# Engineering a nanobody against a formaldehyde-activating enzyme family protein

The target was a glutathione-dependent formaldehyde-activating enzyme family protein from Pseudomonadota.

Target sequence: MSDTHFEGGCLCGAVRYRATSAPLRGVICHCGLCRRHSGAPALAFVHFPADAFAWLASPPSWYRSSEYAERGFCGVCGSTIGMRESVLADRVQVCIGSLDEPERVGIDDHVWTGSQLPWFEVADALPRFSRSSTAVPSKA

Starting nanobody, numbered sequentially along the chain: QLQLVESGGGLVQAGGSLRLSCTASGSPVRAGWFRQGPGKEREFVAYINLDFGITYYADSVKGRFTISRDNAKNTLYLQMNSLKSEDTAVYYCAARESYYTSKFVWGKGTRVTVSS

Structure prediction before any mutation:
């Protein structure tokens, strides 16, 4: 498989996906909604372009957690799969832990570090945003 | 091995402008700028996804600083406008060549001093 081919899914196999692009962003989110949805101290996502992403079997079930965001999970086994945001419709966000080969993606930054658990320390020098960050395309 | 060389630092008056450059010896996929002011921790300034041209900025510099690149010269730029005394710092270029690692390679830094 090339450096731009990724697959993943849930624990039971009912949800499967494929991405055929380099990752747009790897991010650790420290917000409370990610903690509650996953049961983990933080949730790591990878972003892929929507036009290079496909659900190979059943798509995840979606829970609307706010006016602008839905959280994806497997309706059969409960695995946390991803998130989608109306303001980021050009991409799909999947949990890095749902990739078949999660070691093939790295982290670019941290968001919502203002909500980071004080005992959950990540030893890196990556950019940190106390709240969300807004992506801005580079001007040509 | 990826190597980074910064240039363009110097002394400038508040309200002025300065452009920093960072030339890479490899093919980075992510690159950015960090800074360390006197007596302060190193902080993020800006970074760019070099595959897609997507940029990110620290809140303290949004609207004043612009990160950009020249792929033909393998060079990253930081255009700094409306400089303030609190922008005084050593500015470091950082980059990495792989999606598989979260570790940056760092340049040696270039000093920027903003006088009032």

All structures and binding effects described here were computed, and only experiments could confirm them.

## The flanking loops

The first candidate, I54V, was predicted to bind more weakly than the starting nanobody, which remained the parent sequence. Isoleucine had rested against target A135, whereas valine, one carbon smaller, found no lasting partner, probably for lack of reach. Elsewhere, binder Y100 lost its hydrogen bond to target D3.

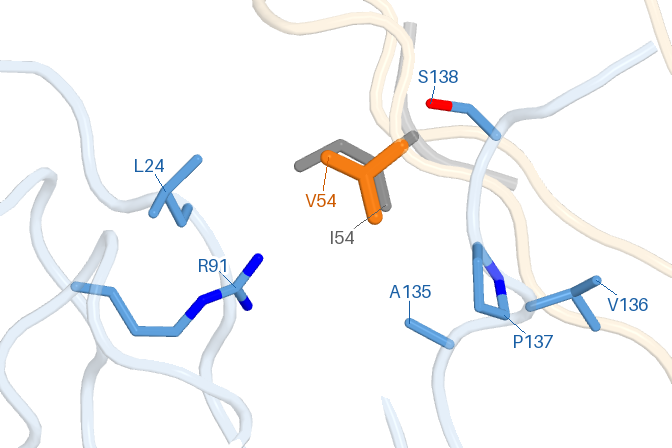
I54V near target L24, R91 and A135, with the old side chain gray, the new one orange and target residues blue. Each close-up shows one of several predicted models, with close polar atoms joined by dashes; the description keeps to bonds found in a majority of the models.

S102K was strongly disfavored by the calculation. Serine had hydrogen-bonded to the backbone of target I107 and lain against target L126, and lysine did neither. Despite new contacts elsewhere, binder Y47 also lost target D109 and binder F34 lost target P127, suggesting that a long, charged side chain here disturbed the wider interface.

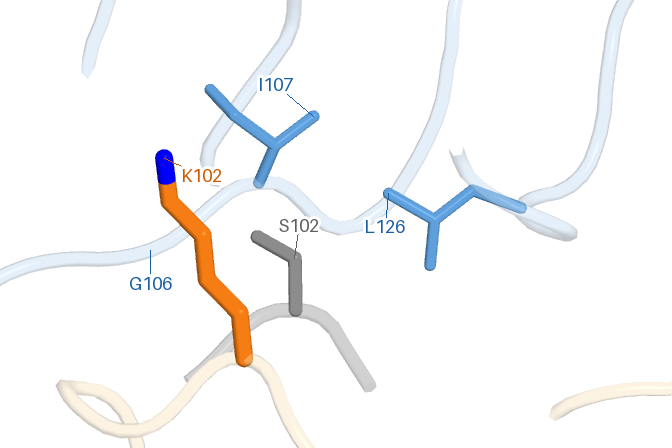
S102K beside target G106, I107 and L126.

With Y100R, predicted binding was stronger, and this candidate became the parent sequence. The tyrosine's hydrogen bond to target D3 gave way to a salt bridge, while contact with target R104 persisted. Pairing with the aspartate apparently outweighed the repulsion between the two arginines. Binder Y56 also gained contact with target F129.

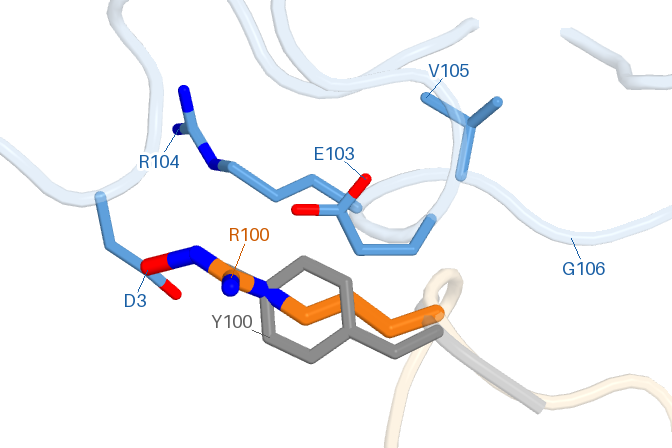
Y100R with target D3, E103 and R104.

## Around target D108 and L24

R96S was predicted to bind much more weakly. Arginine had formed a salt bridge with target D108, which a short, neutral serine could not reproduce. The candidate could not be placed reliably on the target, so the missing charge pair was a likely cause rather than a demonstrated one.

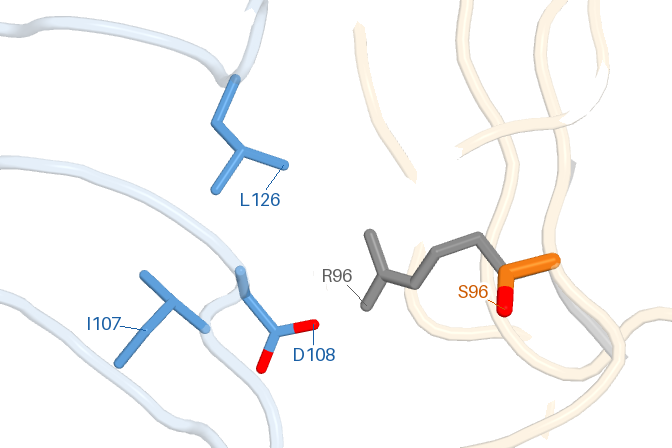
R96S near target I107, D108 and L126.

The calculation strongly disfavored F52M. In the parent sequence, phenylalanine lay against both L24 and P49 of the target, but methionine retained only L24. A broad, rigid ring probably covered this nonpolar patch better than a flexible chain.

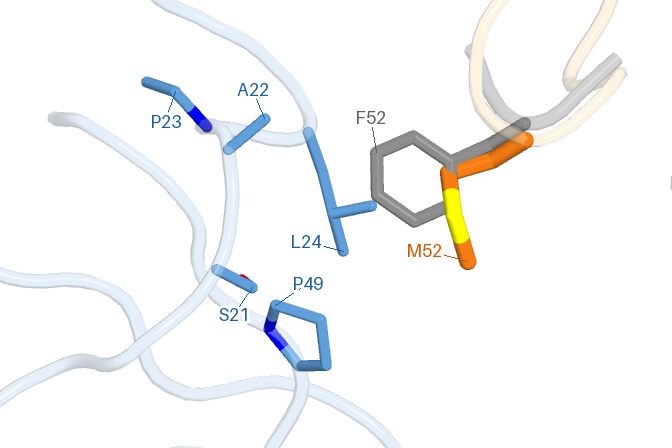
F52M beside target P23, L24 and P49.

I54D left predicted binding about the same and was not adopted. In the model of the current parent sequence, isoleucine only grazed target L24 and R91. Aspartate formed a salt bridge with R91 and touched target A135. New hydrogen bonds appeared elsewhere, but binder Y56 lost target F129 and S133. Those losses, or the cost of stripping water from a carboxylate, may have cancelled the gains.

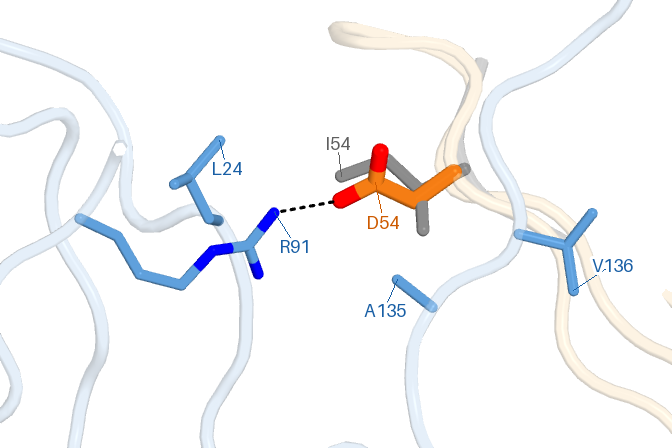
I54D with target L24, R91 and A135.

Predicted binding was far weaker with R30D. Arginine had both paired with target D108 and hydrogen-bonded to the backbone of target P23. No dependable arrangement of the complex emerged for the aspartate, but reversing the charge presumably turned attraction to D108 into repulsion.

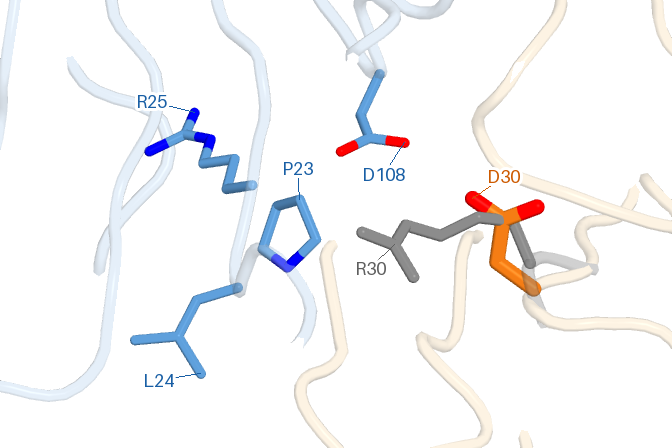
R30D laid onto the pose of the parent sequence, near target P23, L24, R25 and D108.

Y47L was predicted to bind much more weakly. Tyrosine had pressed against target D108, D109 and P127 and made a hydrogen bond to D109. Leucine maintained none of these contacts, which suggested that hydrophobicity could not substitute for the ring's reach and polar tip.

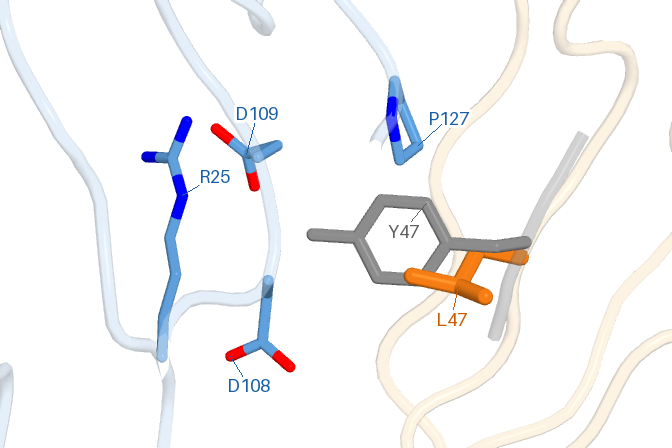
Y47L among target R25, D108, D109 and P127.

## The rim and the target L126 patch

T101H was disfavored by the calculation. Threonine had merely brushed target G106, and histidine made no persistent contact, so the effect was probably indirect. The neighboring binder residue S102 lost its hydrogen bond to the target I107 backbone and its contact with target L126, although binder R96 gained a bond to that same backbone.

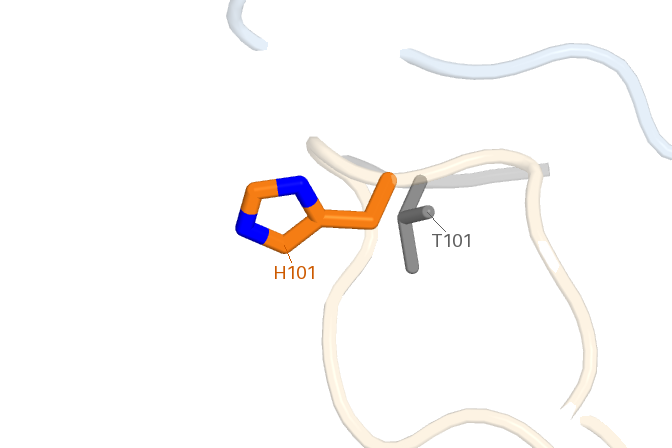
T101H, with no target residue close enough to be drawn.

For I54L, predicted binding was essentially unchanged, and isoleucine stayed. Leucine settled against target L24 and A135, where isoleucine had only skimmed target L24 and R91. Both tolerated replacements at this position reached A135 while valine did not, so length may have mattered more than polarity.

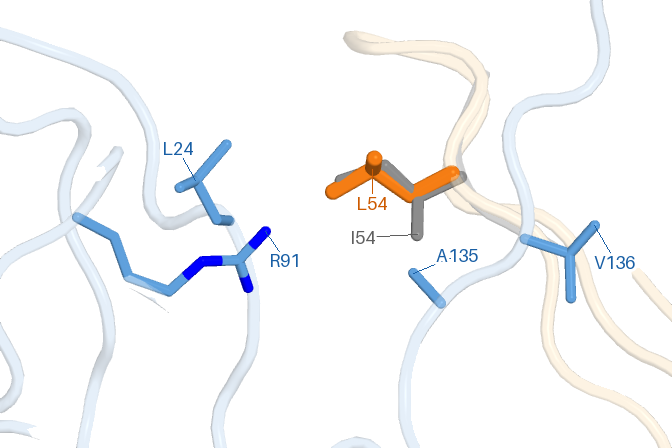
I54L near target L24, R91 and A135.

R96K was predicted to bind more tightly and joined Y100R in the parent sequence. Lysine preserved the salt bridge with target D108 and added a hydrogen bond to the target I107 backbone. Binder F104 gained contact with target P127, while binder Y56 and S102 gave up some packing. Taken with R96S, the result suggested that this position needed a positive charge, and that lysine's compact ammonium group fitted the site better than arginine's broad guanidinium.

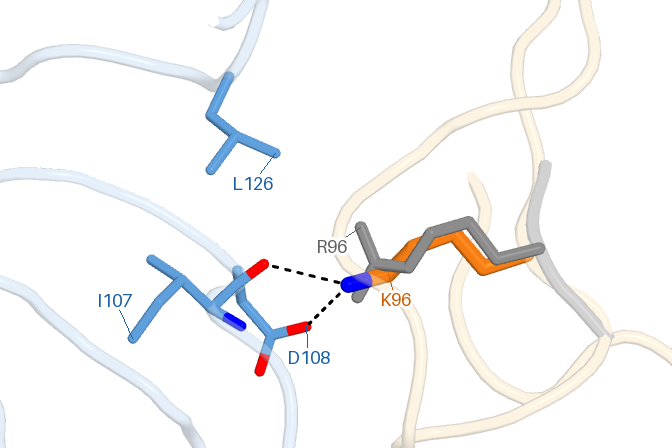
R96K beside target I107, D108 and L126.

The calculation favored F104L, which was also carried forward. The binder's phenylalanine had lain on target L126 and P127, whereas leucine contacted target A125 and L126. Binder Y56 regained target F129. The smaller, branched side chain may have matched this nonpolar loop more closely, although the shift in contacts did not establish why.

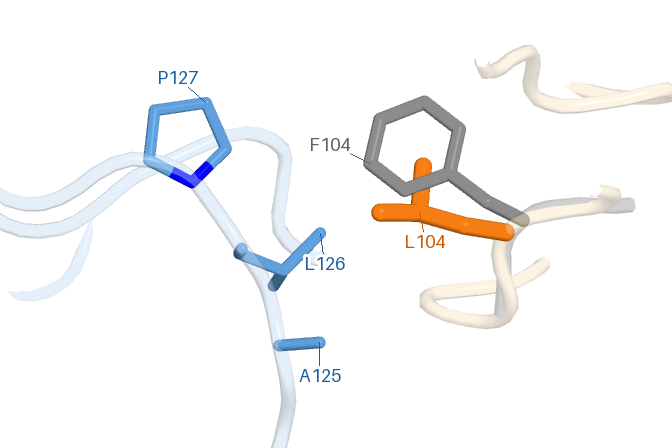
F104L against target A125, L126 and P127.

## The binder's framework and the target's N-terminal surface

I48V made no appreciable difference to predicted binding and was not kept. Isoleucine had only a glancing contact with target S138, and valine had no steady one, so this side chain seemed to contribute little to the interface.

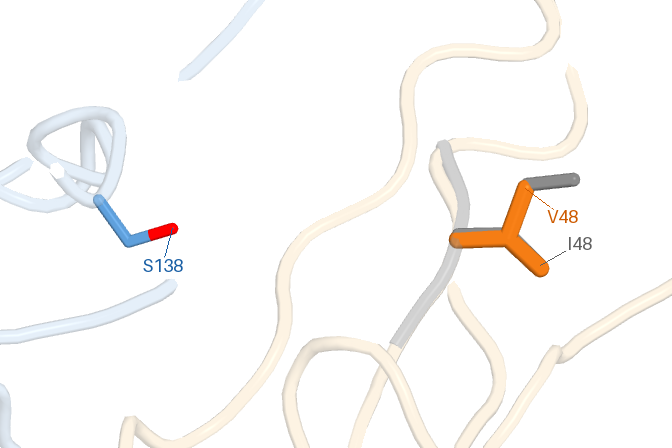
I48V near target S138.

Y99W was predicted to bind about as tightly as the parent sequence, which was retained. Tryptophan preserved the packing against target F6, A22 and P23 and the backbone hydrogen bond with target G106. It lost the tyrosine's hydrogen bonds to target D3 but leaned on that residue instead, so extra ring surface may have offset the lost polar contacts.

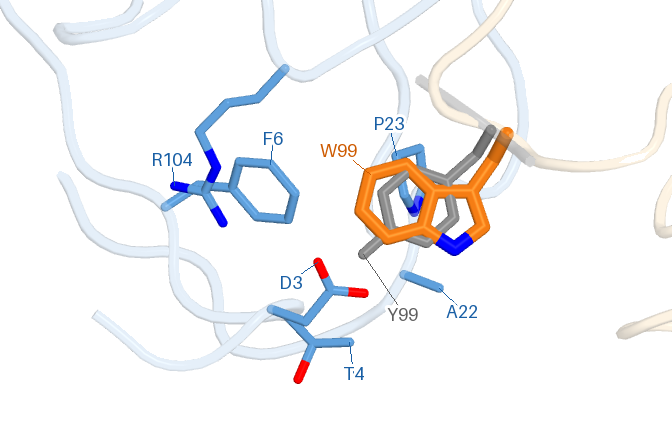
Y99W among target D3, F6, A22 and P23.

With Y47A, predicted binding was weaker, and tyrosine was kept. Alanine lost the hydrogen bond to target D109 and the packing against target D109 and P127, again pointing to a need for the long aromatic side chain. The contacts did not explain why the penalty was milder than for leucine, which had been tested in a different parent sequence.

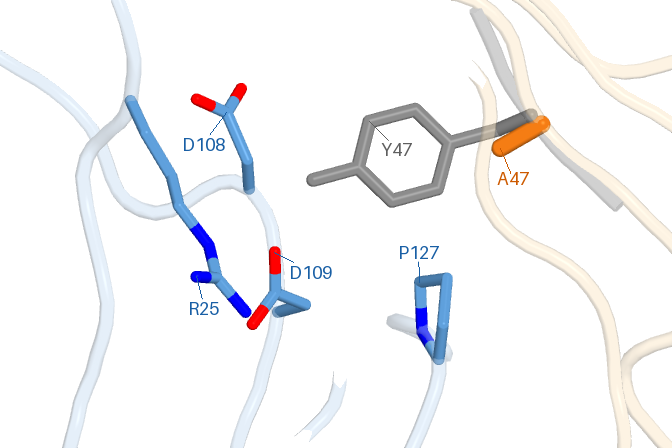
Y47A with target R25, D108, D109 and P127.

## The interface as a whole

The best design was R96K/Y100R/F104L. It was predicted to bind far more tightly than the starting nanobody, and its interface was modelled with confidence.

Final sequence: QLQLVESGGGLVQAGGSLRLSCTASGSPVRAGWFRQGPGKEREFVAYINLDFGITYYADSVKGRFTISRDNAKNTLYLQMNSLKSEDTAVYYCAAKESYRTSKLVWGKGTRVTVSS

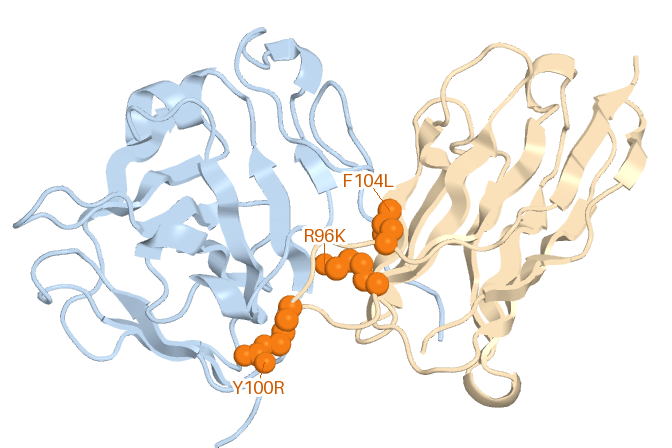
The final complex, with the target pale blue, the binder pale orange and the R96K/Y100R/F104L side chains as orange spheres.

The predictions favored positive binder residues facing the target's aspartates: arginine at 30 and lysine at 96 for D108, and arginine at 100 for D3. They also favored aromatic rings at binder position 47, where tyrosine spanned target D109 and P127, and at 52, where phenylalanine covered target L24 and P49. Tyrosine and tryptophan served about equally at binder position 99. Beside target L126, the preferred binder residues were a small, hydrogen-bonding serine at 102 and leucine at 104. Binder position 54 accepted isoleucine, leucine or aspartate, and 48 accepted isoleucine or valine.

The binder changes to avoid, according to the calculation, were removing or reversing a charge facing target D108, giving up the rings at 47 or 52, shortening 54 to valine, and placing the bulkier histidine at 101 or lysine at 102.